A binder for this site has to grip a surface that is rich in acidic side chains, runs largely through loops and strands, and offers only scattered hydrophobic footholds. Water already solvates carboxylates and exposed backbone well, so covering them pays only if the binder supplies suitable partners. The target was diphthamide biosynthesis protein 4 from Agaricus bisporus var. burnettii, and the binder was an 83-residue miniprotein. All structures and binding effects here were computed, not measured, and may be mistaken.

Target sequence: MLDYYQILNTSPSASYSEIKLAYHALLLKHHPDKNIHNANSNSIDIALIKDAYVTLSSPISRAQYDASLSRRKQESLVPRPAQVVSLEEFTQLDTLGSDDTWEYPCRCGGSYRITETDMEKGLHLVACRSCSEVIWAGYEVQEDEE

Starting binder sequence: PMKYRAELETKYGLYDLELEFEEDGTIEVEIYERGRPVFRIAYRDREKLQRYLRERGITTPEQIAEFVKERAKKILRYKPIRQ

In what follows, residues numbered up to 83 are the binder's, and higher numbers are the target's. The starting binder paired its fourth strand with the backbone of Q92 and D94, while its C-terminal stretch ran alongside G138 to Q142. Its two helices gathered side chains around L96, and the second also presented R71, K74 and R77 to D94, D100 and E120, respectively. At each step a script made several swaps in the current lead, the best design up to that point, beginning with this one.

The first step, F39M+I75M+R77N+I81Y, weakened the modelled interaction. In the fourth strand, methionine lost the packing that F39 had made against L87 and W102. In the second helix, M75 kept its predecessor's contacts, but neutral N77 gave up the salt bridge to E120. Near the C-terminus, Y81 reached V84 and W136 while letting go of S86 and E140. The losses may have outweighed these gains, though no single swap could be blamed.

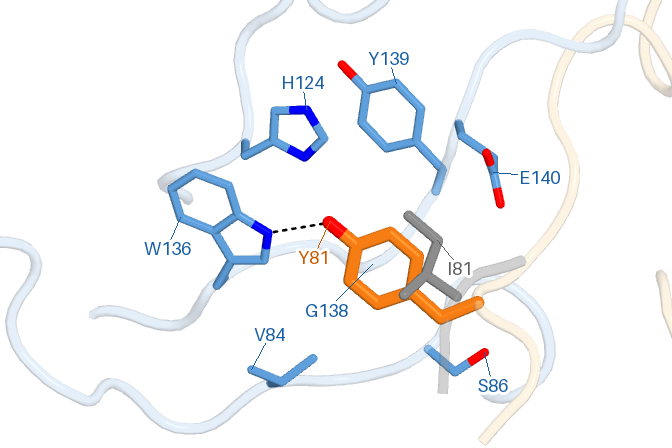
I81Y beside the target's V84, S86, W136 and G138 to E140, with the old side chain gray, the new one orange and target residues blue. Each close-up shows one of several predicted models, with close polar atoms joined by dashes; the discussion ignores those that don't recur across predictions.

With P80L+I81A, the modelled interaction also got weaker. P80, in the fifth strand, had rested on E88, while I81 had packed along G138 to E140 and hydrogen-bonded through its backbone to S86 and G138. Neither replacement held a lasting contact. Proline restricts the backbone and isoleucine favors an extended chain, so the pair probably helped keep this tail lying against the target.

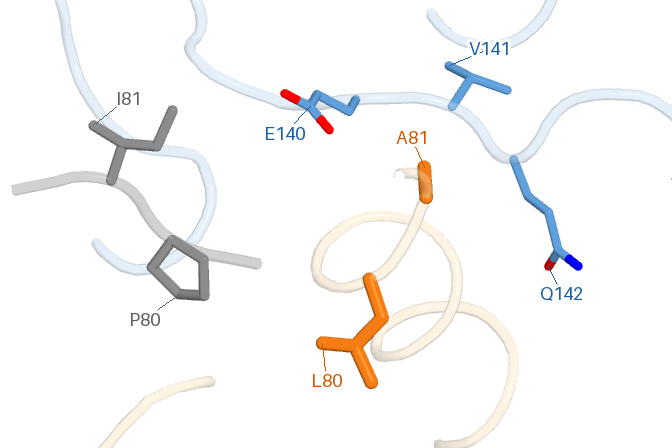
P80L and I81A near the target's E140, V141 and Q142, with the old binder overlaid on the new pose.

F39R+Y52E+K79V+I81K left the modelled interaction about the same. R39 lost the phenylalanine's packing, while E52 in the first helix still touched L96. V79 kept its backbone hydrogen bond to E140, as a strand residue can with many different side chains. K81 preserved the isoleucine's contacts and added a salt bridge to E140, plausibly because lysine has a hydrocarbon stem with a charged tip. Gains and losses may have cancelled, and the starting design remained the current lead.

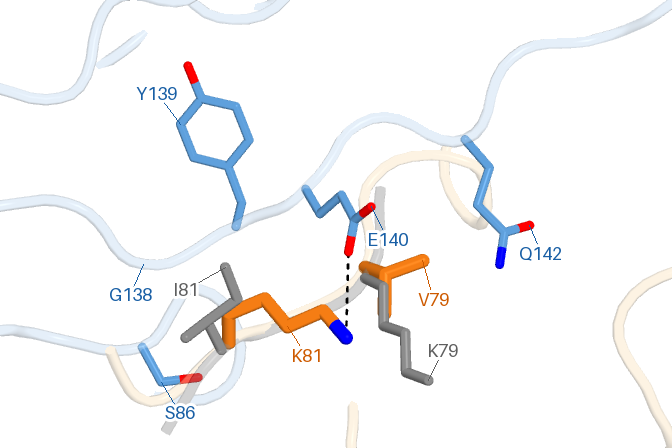
K79V and I81K alongside the target's S86, G138 to E140 and Q142.

Next came Y12N+Y15L+F39Y+Y78P, which gave a weaker modelled interaction. Y78, in the fifth strand, had packed against E116, M119, E120 and V141 and hydrogen-bonded to E120. Proline, with neither the ring's reach nor its hydroxyl, only grazed Q142, and the binder shifted on the target. Loop residue 12 lost Q142, Y39 turned to Q92, and position 15 stayed out of contact. Losing Y78 was the likeliest cause, although it was not tested alone.

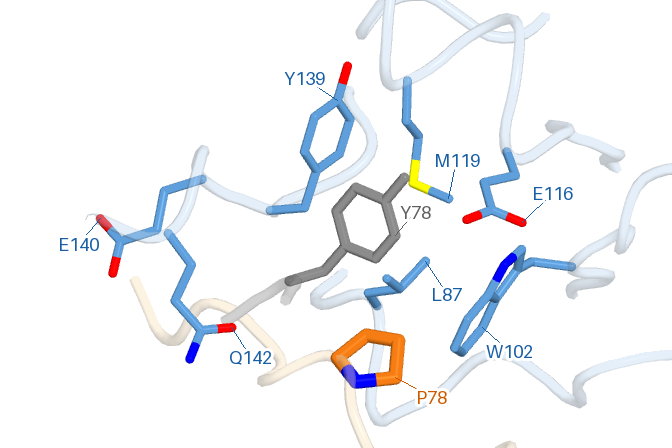
Y78P with the target's L87, W102, E116, M119 and Q142.

The modelled interaction became much weaker with R71D+R82H. From the second helix, R71 had lain against D94 and L96 and formed a salt bridge with D94. Aspartate managed a hydrogen bond to T95 but brought negative charge to an acidic loop, and the bond from Y43 to D94 disappeared. In the tail, H82 exchanged a salt bridge with E88 for a hydrogen bond. Both swaps removed positive charge, a likely handicap on this surface.

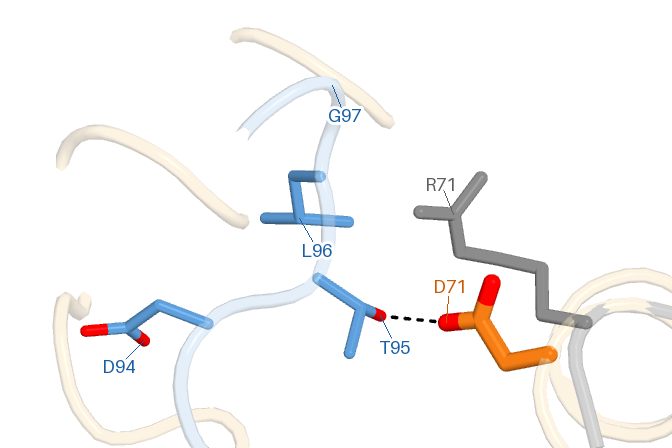
R71D facing the target loop from D94 to G97.

V38T+R40L+A42L+R71F likewise made the modelled interaction far weaker. The three swaps in the fourth strand changed little directly: T38 still skimmed E88, and L40 and L42 kept the backbone pairing. F71 packed on Q92, T95 and D100 but could offer D94 no countercharge. Y43 again lost its hydrogen bond to D94, and K48 lost its bond to the T95 backbone, suggesting that bulk alone could not stand in for arginine.

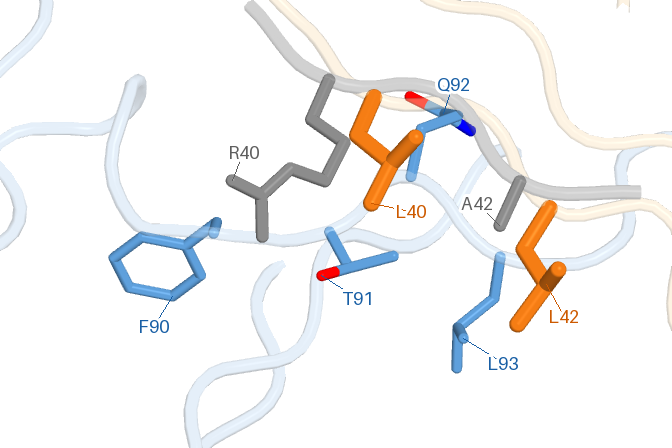
R40L and A42L along the target's F90 to L93.

After K74Q+P80D, the modelled interaction was much weaker. Glutamine, in the second helix, lost the lysine's salt bridge to D100. D80 found a hydrogen bond to S86 and touched L87, but it put a carboxylate near E88, where proline had packed without any charge. Neighboring I81 also lost its backbone bond to S86. Repulsion from E88 probably added to the cost of removing a positive charge.

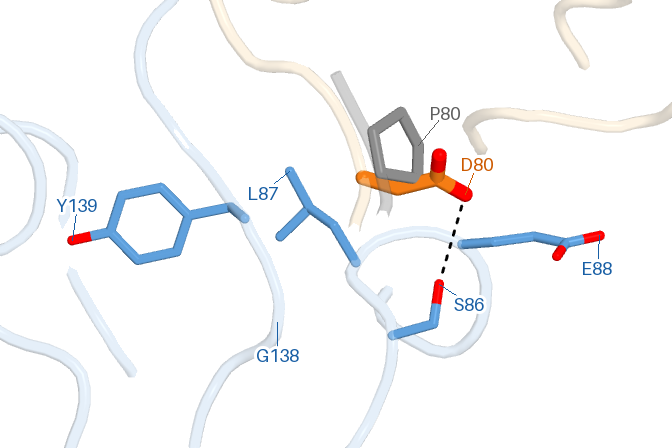
P80D near the target's S86, L87 and E88, with the old binder overlaid on the new pose.

M2P+Y12R made no appreciable difference to the modelled interaction, and the current lead was kept. Position 2, in the first strand, had no lasting target contact before or after. R12 packed on Q142 as tyrosine had, while adjacent K11 lost its salt bridge to D144. This edge of the interface appeared tolerant, and the extra positive charge found no acidic partner.

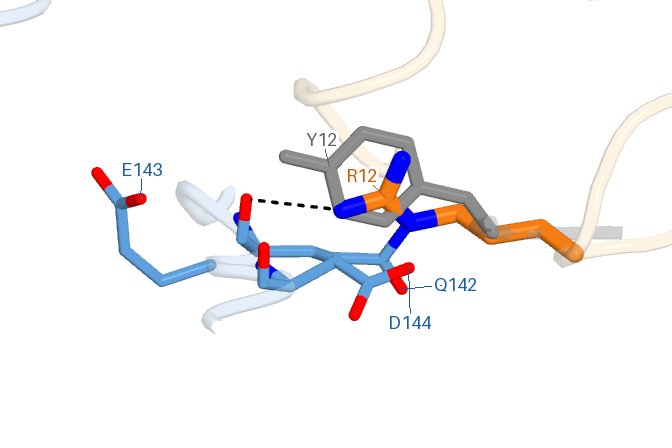
Y12R beside the target's Q142, E143 and D144.

K74Y+Q83L weakened the modelled interaction. Like glutamine before it, tyrosine at 74 made no persistent contact and gave up the bridge to D100. At the C-terminus, leucine gained packing on V84, which apparently did not compensate. The result suggested a preference for positive charge at 74, although that bridge had also vanished in the third step without a net penalty.

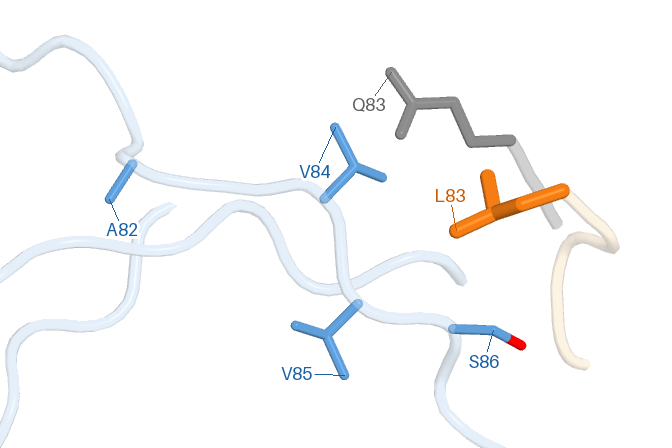
Q83L next to the target's V84, V85 and S86.

The step Q50R+I75V strengthened the modelled interaction and became the current lead. Position 50, in the first helix, made no stable contact with either side chain. In the second helix, the smaller V75 stayed on W102 but no longer reached Q92. Some packing by F39, K48 and R71 was lost as well, so the contacts did not explain the gain. An easier fit beside W102 or longer-range attraction to the acidic target were possibilities.

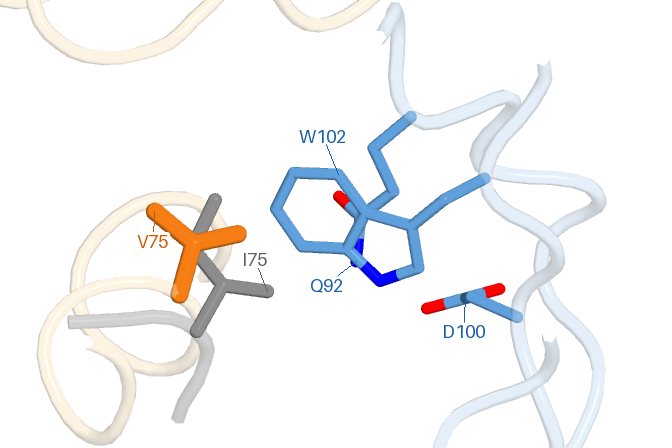
I75V with the target's Q92, D100 and W102.

Built on that design, K3R+T10S+K48L+K74R made the modelled interaction stronger again and was carried forward. R3 and S10, in the first strand, stayed off the target. L48 packed on T95 where lysine had hydrogen-bonded to its backbone. R74 kept the salt bridge to D100 and added one to E116, as arginine's broad guanidinium group can. R71 also regained packing on D94 and bonded to the G97 backbone. K74R offered the most plausible explanation, though it was not isolated.

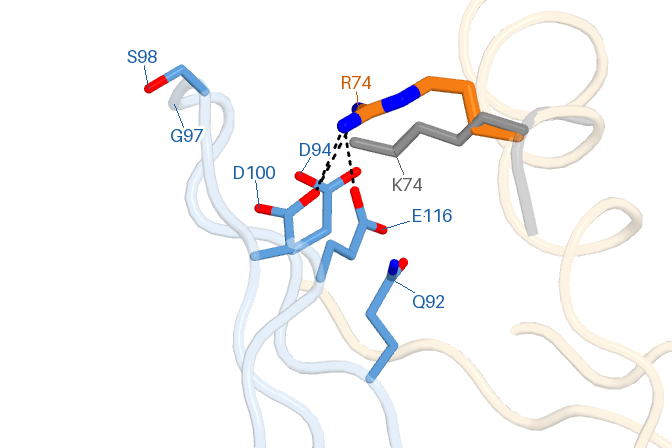
K74R among the target's D94, G97, D100 and E116.

Against this new current lead, R44A+Q83Y gave a weaker modelled interaction. Alanine, in the loop after the fourth strand, lost the packing of R44 on L93 along with its charge. Y83 spread over V84, S86 and G138, where glutamine had only brushed V84. As with leucine earlier, extra contact at the chain's end came with no net benefit, perhaps because a mobile terminus is costly to pin down.

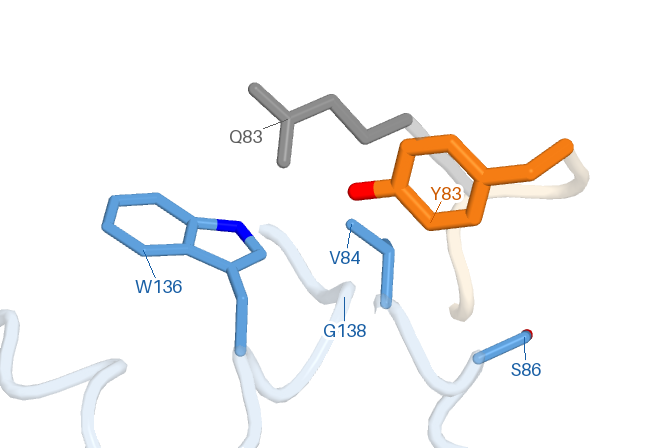
Q83Y against the target's V84, S86, W136 and G138, with the old binder overlaid on the new pose.

R40H+I41V+L48I+K79L weakened the modelled interaction sharply. H40 and L79 kept their predecessors' packing and backbone bonds, but each gave up a reliably positive side chain. In the fourth strand, V41 scarcely reached Q92, on which isoleucine had packed, and I48 moved from T95 to L96. The bond from R71 to G97 and the bridge from R82 to E88 were also lost. Reduced charge and several small disturbances may have added up.

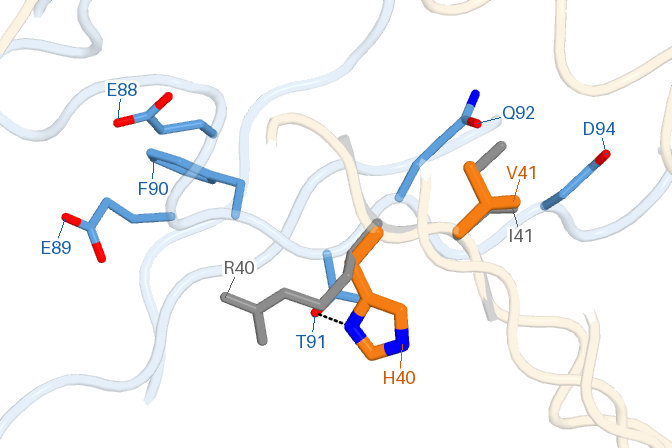
R40H and I41V along the target's E88 to Q92 and D94.

A far weaker modelled interaction also followed I41Y+A42V+V75I+I81V. V81 retained the isoleucine's contacts, and I75 touched Q92 again. The clear change was in the fourth strand: Y41 barely met Q92, V42 lost the backbone bonds to Q92 and D94, and R40 lost its hold on T91 and Q92. Larger side chains at 41 and 42 had probably pried the paired chains apart.

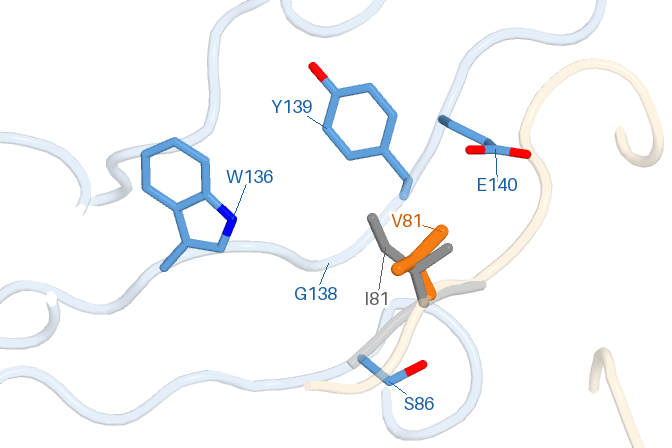
I81V beside the target's S86, W136 and G138 to E140.

With V38N+A42H, the modelled interaction got much weaker. N38 remained on the fringe near L87 and E88, and H42 kept the backbone bonds to Q92 and D94. Elsewhere, R36 lost a salt bridge to E88 while R44 gained one to E103, so the contacts did not account for so large a drop. Still, leucine, valine and histidine at 42 had all appeared in much weaker designs, hinting that a small residue suited this position.

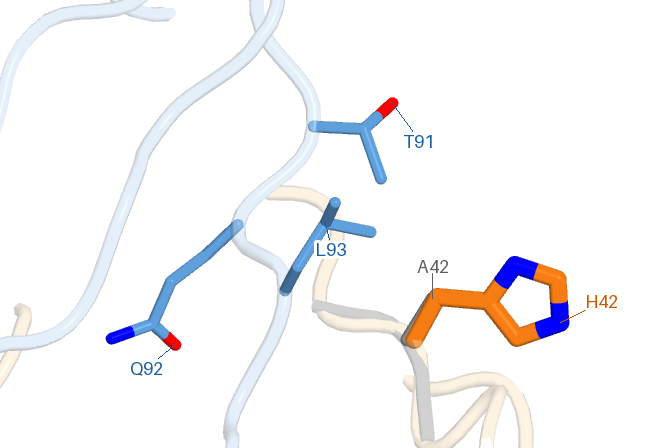
A42H next to the target's T91, Q92 and L93.

L49A+R71H made the modelled interaction far weaker. Position 49, in the first helix, only grazed L96 either way, though alanine may have loosened the binder's own packing. H71 hydrogen-bonded to Q92, D94 and D100, but lost the salt bridge, the L96 packing and the bond to G97. As with aspartate and phenylalanine at 71, Y43 let go of its hydrogen bond to D94. Shorter, mostly neutral histidine seemed unable to hold this network together.

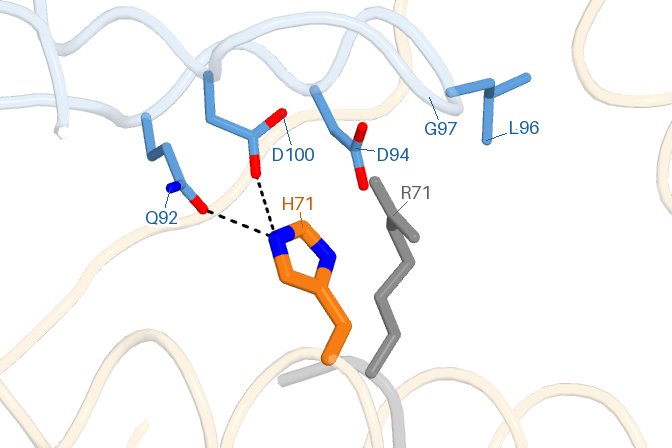
R71H among the target's Q92, D94, L96, G97 and D100.

L48K+R50Q left the modelled interaction essentially unchanged, and the current lead stayed. Both swaps restored starting residues in the first helix. K48 hydrogen-bonded to the T95 backbone in place of the leucine's packing, and Q50 remained out of contact. Unless the two reversions offset each other, this suggested that the earlier gains owed more to their companion swaps, most plausibly I75V and K74R.

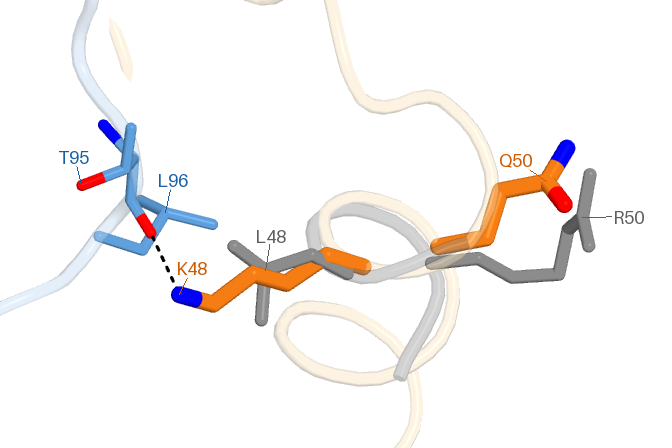
L48K and R50Q with the target's T95 and L96.

The best design overall was therefore the one from the eleventh step, carrying K3R+T10S+K48L+Q50R+K74R+I75V. Its modelled interaction was much stronger than that of the starting binder, and its interface was predicted with confidence.

Final binder sequence: PMRYRAELESKYGLYDLELEFEEDGTIEVEIYERGRPVFRIAYRDRELLRRYLRERGITTPEQIAEFVKERAKRVLRYKPIRQ

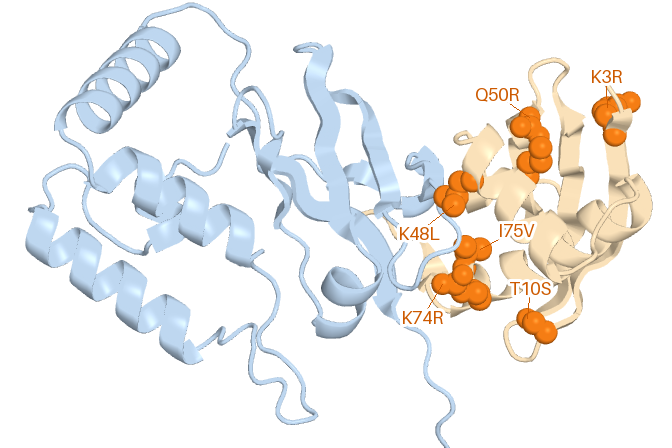
The whole final complex, with the target pale blue, the binder pale orange and side chains that differ from the start as orange spheres.

For this target, the predictions favor a binder that pairs backbone with backbone in two places and meets the surrounding acids with long, positive side chains. Positions 40 to 42 should lie against T91 to D94, preferably with isoleucine at 41 and alanine at 42. Positions 77 to 81 should track G138 to Q142, with tyrosine at 78 against M119 and E120, proline at 80, and a side chain at 81 able to pack, such as isoleucine or lysine. Arginine is favored at 71 for D94, at 74 for D100 and E116, at 77 for E120 and at 82 for E88. Y43, Y52 and F67 cover L96, and valine at 75 suffices against W102, while positions 2, 12, 48 and 50 appear more forgiving. Since the swaps always came in groups, each preference is an inference. The predictions argue against acidic residues facing D94 or E88, stripping positive charge from the interface, crowding the paired fourth strand, and relying on extra packing at the C-terminal tip.